User: Here is a nanobody design and its target, an excisionase family DNA binding protein from Pseudonocardiaceae. How does it sit?

Target: MSLEVLNNSIRDDRVEPEDEPCRTDLPRPIVLTVKEACQVLRISRWTLYDLIRARAIETITIGRSRRIPVSSVSKYIERRLAEDLQ

Starting design: QVQLQESGGGTVQPGGSLKLSCSAAPEIASSINYMGWFRQAPGQEREFVAGILLSLGGTYYADSVKGRFTISRDNAMNAVYLQMNSVKAEDTAVYYCAALRSFPGRLGPGGMDYWGQGTQVTVSS

The two are predicted to dock like this:
Amino acid sequence: MSLEVLNNSIRDDRVEPEDEPCRTDLPRPIVLTVKEACQVLRISRWTLYDLIRARAIETITIGRSRRIPVSSVSKYIERRLAEDLQ
Amino acid sequence: QVQLQESGGGTVQPGGSLKLSCSAAPEIASSINYMGWFRQAPGQEREFVAGILLSLGGTYYADSVKGRFTISRDNAMNAVYLQMNSVKAEDTAVYYCAALRSFPGRLGPGGMDYWGQGTQVTVSS
Repeated sequence: MSLEVLNNSIRDDRVEPEDEPCRTDLPRPIVLTVKEACQVLRISRWTLYDLIRARAIETITIGRSRRIPVSSVSKYIERRLAEDLQ
Repeated sequence: QVQLQESGGGTVQPGGSLKLSCSAAPEIASSINYMGWFRQAPGQEREFVAGILLSLGGTYYADSVKGRFTISRDNAMNAVYLQMNSVKAEDTAVYYCAALRSFPGRLGPGGMDYWGQGTQVTVSS
């Protein structure tokens, strides 16, 4: 985005290499730590592990670290909607 | 004291659009994690329309409204919106905003922690 063409109307100013790119979106995590997943769902670690043991939320393990994919949270909510609305 | 307040209801022609709003009172805004819209036509059970997970922004829709309705949020205003496009006669109902504090709470009508008073949407030819 540093070429002169890129500086058209959007930038409407000047210079490139020394300029930091404009950051409109920060990267979102693809996976969550256990702490982050608890924060996202507003539950205790105890409750999160209950959901994991019940296979309501799928996780992955990297070494000794458990991670909760963001997609697992979404699938959990979709399953809860399907089950709770029946 | 009103904890969730809906607005934006009214009469709209088939194929038209309408935007509903729901604002959460400040005293509950920091404690809720999921908000959704339900609707109830006369003689019918209250049914799920759309929901949003406030922490991650994930959105969820009933099949009957998918592709036509969009739920969104405004964190600055503690509000969620339901943009209703391509409305049909069967969309006529009272629309209720609801909120849940934490999982694993139930996402059906009996499991929500807070409810609004409802706003009427009428699709008339």

Reply: It lies against a largely helical surface. The binder's CDR1 meets target Val40 and Arg42, while CDR2 reaches from target Val40 to Ile77 and Leu81. CDR3 pairs backbones with target Leu41 and extends to Arg80 and Asp84. Numbering is sequential along each chain, without an antibody scheme. All structures and outcomes here are computed rather than measured.

User: Binder Leu56 packs against target Val40 and Val73, its backbone bonding to Arg28, and binder Ser102 touches target Arg42. Is Leu56Tyr with Ser102Asn harmful or helpful?

Reply: Very harmful, the predictions suggest. The mutant has no reliable pose, so contacts cannot explain the loss or apportion it. The starting design remains the running best.

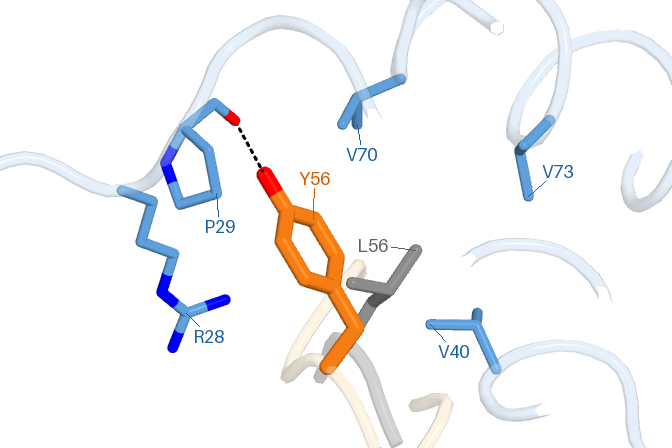
Leu56Tyr near target Arg28, Val40 and Val73, with the old side chain gray, the new one orange and target residues blue. Here and below, any dashes link polar atoms that lie close in one sampled model; the description keeps to bonds found in a majority of the models.

User: In CDR2, Tyr60 rests on target Ile77, Glu78 and Leu81, and in CDR3, Arg106 meets target Asp84. How do Tyr60Asn and Arg106Tyr together affect the bound state?

Reply: It is predicted to be destabilised, and the binder's placement becomes uncertain. Small, polar asparagine may cover the helix poorly, but either substitution could be responsible.

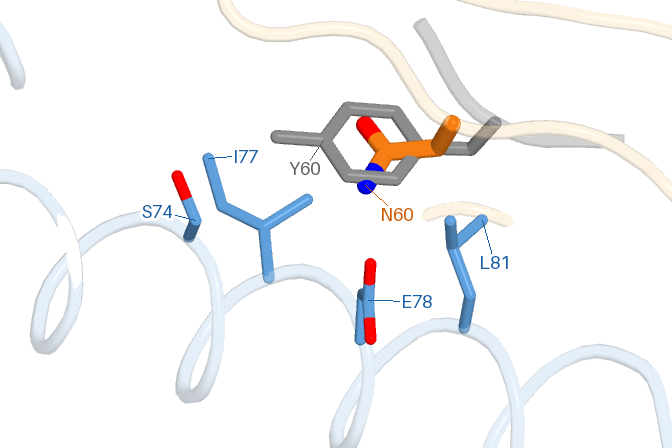
Tyr60Asn beside target Ile77, Glu78 and Leu81.

User: Leu107 in CDR3 lies against target Arg80 and Leu81, with a backbone hydrogen bond to Asp84. Does Leu107Lys cost us any binding?

Reply: Yes, much of the predicted binding is lost, and no dependable pose emerges. Lysine probably brings a charge where nonpolar packing is preferred.

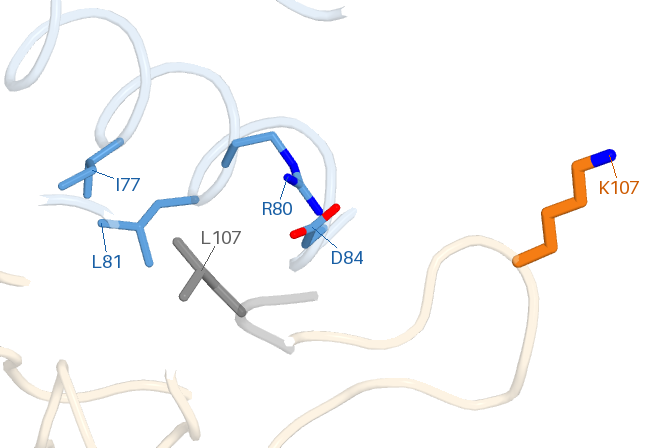
Leu107Lys laid onto the earlier pose, with target Arg80, Leu81 and Asp84.

User: Ser55 in CDR2 touches target Val40 and hydrogen-bonds to its backbone. What does Ser55Arg do to affinity?

Reply: It lowers predicted affinity sharply, leaving the pose unresolved. A long, positive side chain may be hard to accommodate near target Arg42.

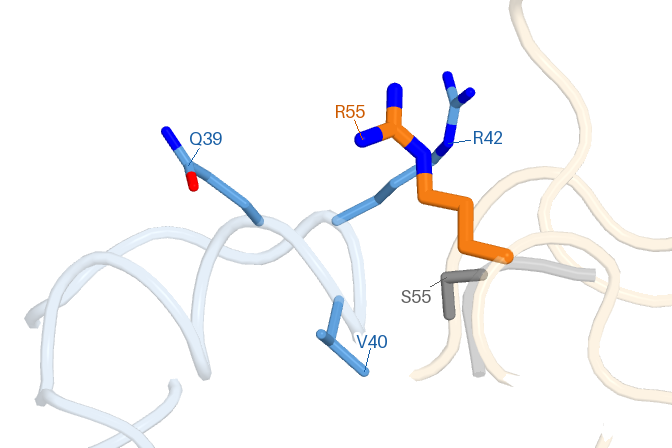
Ser55Arg laid onto the earlier pose, with target Gln39, Val40 and Arg42.

User: Back to binder Leu107, against target Arg80 and Leu81. Is Leu107Tyr a favourable change?

Reply: No, it is predicted to be highly unfavourable. The binder cannot be placed with confidence, perhaps because the large ring does not fit leucine's space.

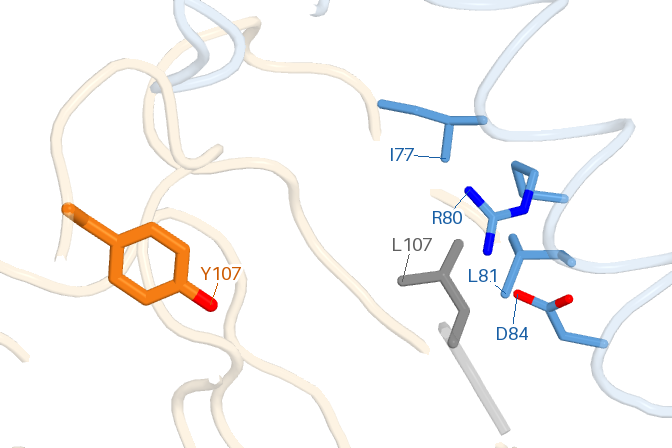
Leu107Tyr laid onto the earlier pose, with target Arg80, Leu81 and Asp84.

User: Gly58 in CDR2 has no consistent target contact. Phe103 in CDR3 pairs backbones with target Leu41 and touches Leu41, Tyr76 and Ile77. With Gly58Leu and Phe103Leu, is binding stronger or weaker?

Reply: Much stronger in the prediction, making this the running best. Binder Leu58 reaches target Val70 and Ser74, while binder Leu103 keeps its predecessor's contacts except target Tyr76. Covering more helix plausibly helps, though this mutant cannot separate the two contributions.

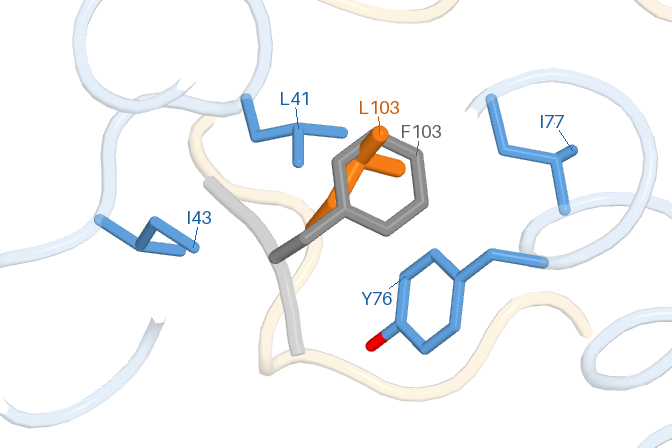
Phe103Leu among target Leu41, Ile43, Tyr76 and Ile77.

User: Tyr34 in CDR1 grazes target Leu81, and binder Ser55 still bonds to target Val40. Is Tyr34Leu with Ser55Ile harmful or helpful?

Reply: Harmful, as modelled. Binder Leu34 has no lasting contact, and Ile55 meets target Met1. Binder Leu107 gains packing with target Asp84, but Leu103 loses its backbone bond to target Leu41. That lost anchor may explain the decline, whichever substitution causes it.

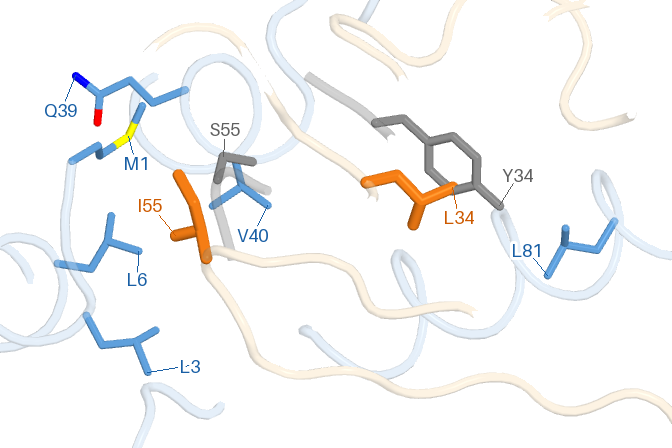
Ser55Ile and Tyr34Leu with target Met1, Val40 and Leu81.

User: Binder Leu103 touches target Leu41 and Ile77, and nearby binder Gly105 bonds through its backbone to target Arg80. How would you characterise the bound state with Leu103Ile and Gly105Trp?

Reply: Destabilised, according to the prediction. Both backbone bonds survive, and the tryptophan adds packing with target Thr47 and Leu51, but the isoleucine no longer packs against target Leu41. Branching near the backbone or losing glycine's flexibility might outweigh the added contact.

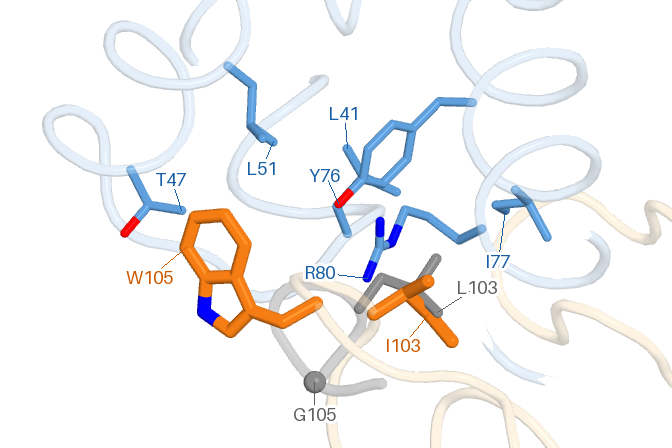
Leu103Ile and Gly105Trp near target Leu41, Thr47 and Leu51, with the old binder laid onto the new pose.

User: The backbone of Ser31 in CDR1 hydrogen-bonds to target Arg42. Does Ser31Arg cost anything?

Reply: No, predicted binding holds, and the running best is unchanged. The new arginine only brushes target Arg42, suggesting that this particular bond contributes little.

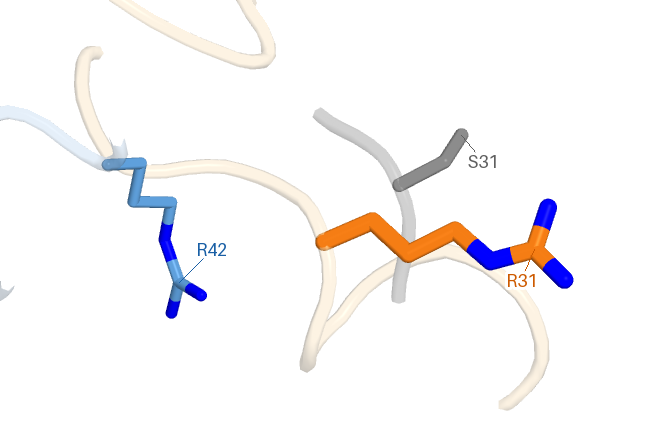
Ser31Arg beside target Arg42.

User: Next in CDR1, Ile32 makes only slight contact with target Arg42. What does Ile32Asp do to affinity?

Reply: It lowers the expected affinity, although the aspartate gains a backbone bond to target Arg42. The contacts do not explain this. Possibly isoleucine supports the binder's own loop.

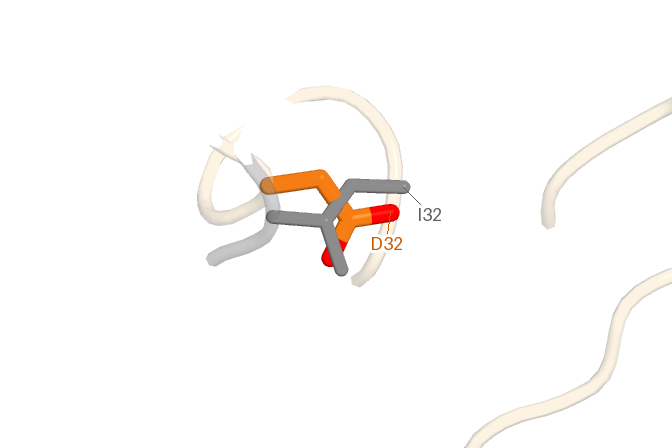
Ile32Asp, with no target residue close enough to be drawn.

User: Binder Leu58 covers target Val70 and Ser74, and binder Leu107 contacts target Arg80, Leu81 and Asp84. Is Leu58Phe with Leu107Val favourable?

Reply: No, it is computed to be very unfavourable. The pose shifts, with the phenylalanine retaining only target Val70 and the valine only target Arg80. The ring may be too bulky, the valine too short, or both.

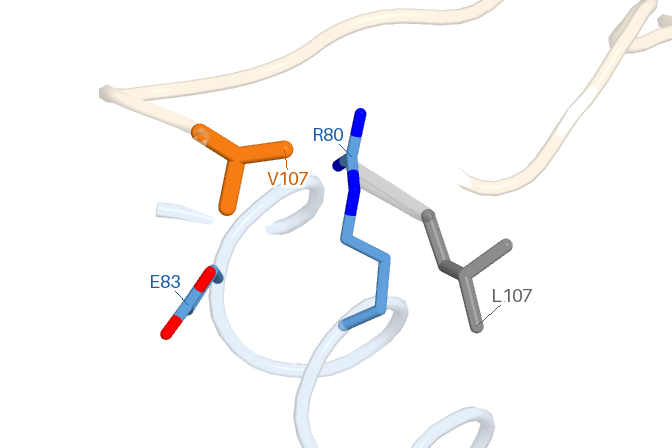
Leu107Val near target Arg80 and Glu83, with the old binder laid onto the new pose.

User: Ser55Gly removes the binder side chain that bonds to target Val40. Stronger or weaker?

Reply: Neither; predicted binding is about equal, so serine stays. Glycine makes no regular contact, but binder Leu53 picks up target Val40 and binder Leu56 picks up target Leu32. That packing may compensate for the missing bond.

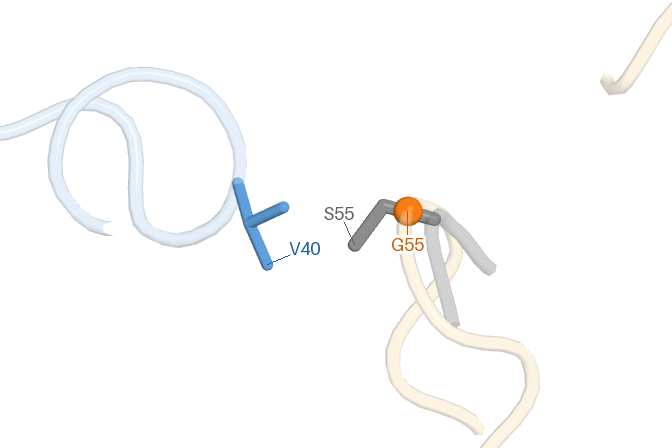
Ser55Gly beside target Val40.

User: In the running best, Pro104 of CDR3 rests on target Ile43. Is Pro104Ala harmful or helpful?

Reply: Helpful by prediction, and it joins the running best. Alanine only skims target Ile43 and Arg80, but binder Arg106 gains a salt bridge with target Asp84, against which binder Leu107 now also packs. Removing proline's backbone constraint may let the loop settle better.

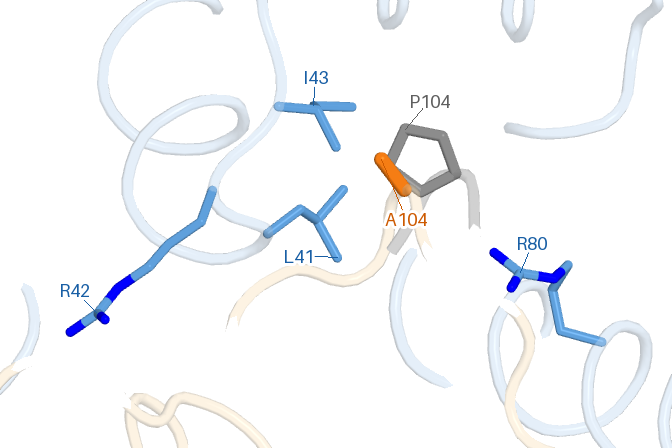
Pro104Ala with target Leu41, Arg42, Ile43 and Arg80.

User: Binder Ser55 bonds to target Val40, while binder Leu103 contacts target Leu41, Ile77 and now Arg80. What is the impact of Ser55Ile with Leu103Phe on the bound state?

Reply: Its modelled stability is essentially unaltered, and neither substitution is kept. Phenylalanine makes the same contacts as leucine. Binder Ile55 and Leu53 pack against target Val40, while the hydrogen bonds from binder Ser55 to target Val40 and binder Ser102 to target Arg42 disappear. Position 103 seems to accept either residue, hinting that Gly58Leu matters more in the earlier paired gain.

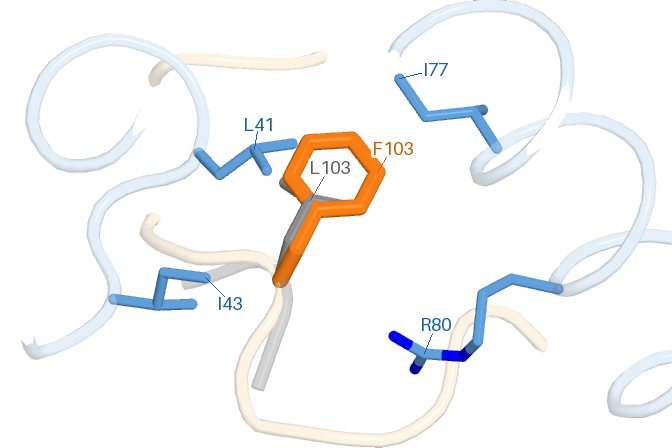
Leu103Phe among target Leu41, Ile43, Ile77 and Arg80.

User: Binder Arg106 has that salt bridge with target Asp84. Does Arg106Tyr alone cost us binding?

Reply: No cost is predicted, though the running best keeps arginine. Tyrosine lies against target Asp84 and hydrogen-bonds to its backbone, which may replace the bridge. This points to Tyr60Asn as the likelier problem in their earlier pairing, although the surrounding design differs.

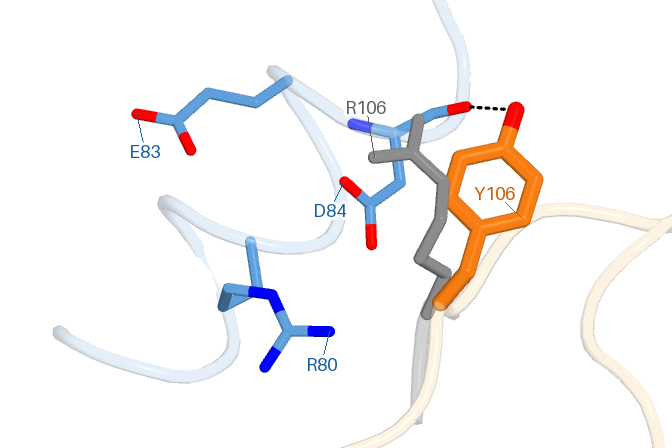
Arg106Tyr beside target Arg80, Glu83 and Asp84.

User: Binder Tyr60 covers target Ile77, Glu78 and Leu81 and now hydrogen-bonds to Ser74. Pro109 in CDR3 just reaches target Leu85. Are Tyr60Arg and Pro109Arg favourable together?

Reply: No, the prediction is strongly unfavourable. Binder Arg60 forms a salt bridge with target Glu78 but sits near positively charged Lys75, and binder Arg109 grazes target Arg80. The pose moves: binder Tyr34 and Phe38 gain helix contacts, while framework Phe48 leaves target Leu81 and Leu85, and binder Asn33 stops packing against target Arg42. The new bridge seemingly cannot repay the disrupted packing, though either substitution could drive the shift.

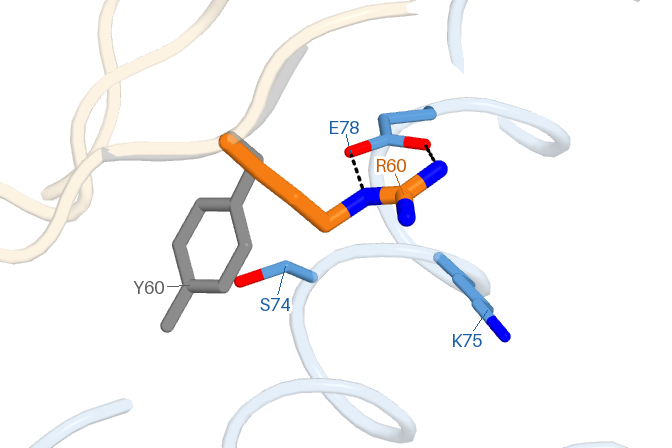
Tyr60Arg near target Ser74, Lys75 and Glu78, with the old binder laid onto the new pose.

User: Asn33 in CDR1 bonds to the backbone of target Val40 and touches Arg42. Binder Leu58 sits on target Val70 and Ser74. Is the Asn33Tyr, Leu58Arg mutant stronger or weaker?

Reply: Far weaker, as computed, with no trustworthy pose to inspect. Crowding from the ring and a charge beside nonpolar target Val70 are both plausible causes.

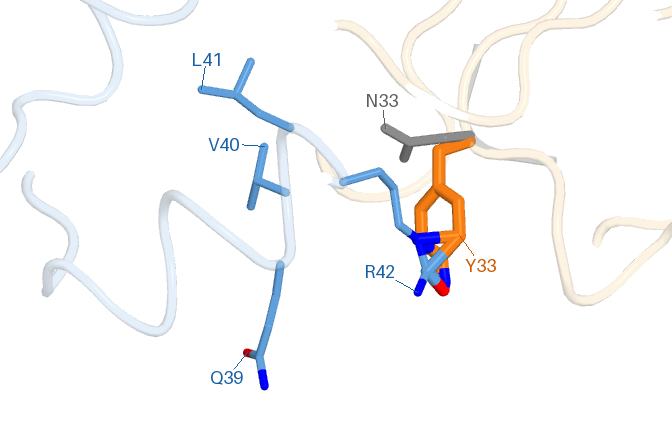
Asn33Tyr with target Gln39, Val40, Leu41 and Arg42.

User: Take binder Asn33 alone, with those contacts to target Val40 and Arg42. What does Asn33Ala do to affinity?

Reply: It raises predicted affinity and is carried into the running best. Alanine still touches target Arg42. Binder positions 33 and 55 both lose contact with target Val40, but binder Leu53 now packs there, and the backbone of binder Arg101 bonds to target Arg42. A smaller side chain may let the neighbouring loops fit more closely.

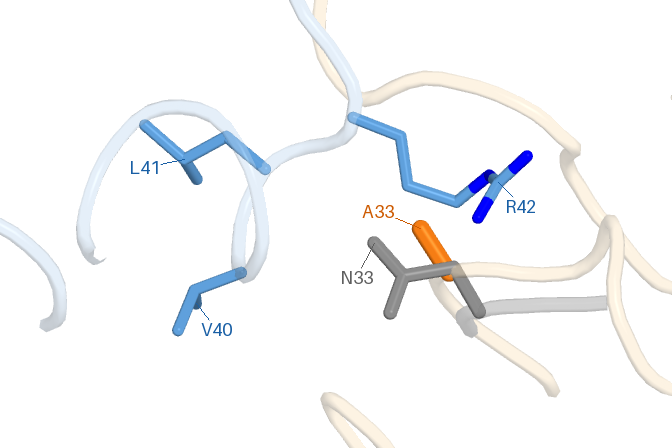
Asn33Ala beside target Val40, Leu41 and Arg42.

User: Which design comes out best overall?

Reply: The one carrying Asn33Ala, Gly58Leu, Phe103Leu and Pro104Ala. Its predicted binding is far better than the starting design's, and its interface is modelled with confidence.

Final design: QVQLQESGGGTVQPGGSLKLSCSAAPEIASSIAYMGWFRQAPGQEREFVAGILLSLGLTYYADSVKGRFTISRDNAMNAVYLQMNSVKAEDTAVYYCAALRSLAGRLGPGGMDYWGQGTQVTVSS

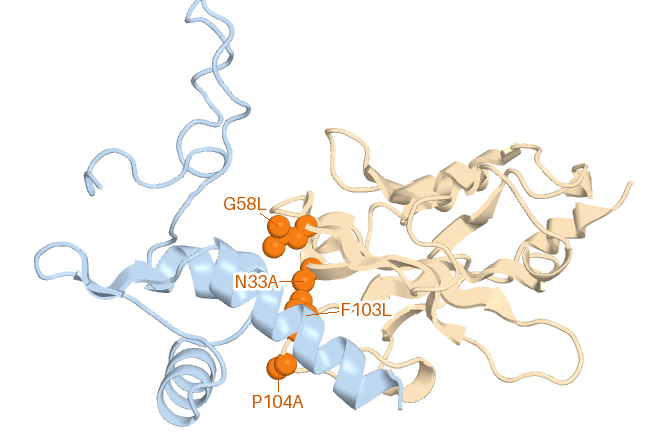
The final complex, with the target pale blue, the binder pale orange and side chains that differ from the start as orange spheres.

User: What does this target want from a binder?

Reply: The predictions favour nonpolar coverage of the target's helical face from Val70 to Leu85, supplied by binder Phe48, Leu53, Leu56, Leu58, Tyr60 and Leu107. The clearest preference is for leucine at 107, where lysine and tyrosine each fare far worse. Support for Leu58 and Tyr60 comes from paired substitutions and is less certain.

Near the target's Leu41 and Arg42, they favour small alanines at binder positions 33 and 104, and leucine or phenylalanine at 103 with its backbone bond intact. Binder position 106 can meet target Asp84 with either arginine or tyrosine.

They disfavour arginine at binder position 55, aspartate at 32, and combinations that disturb the helix packing. An extra hydrogen bond or salt bridge does not reliably improve predicted binding here; the fit of the loops appears to matter more.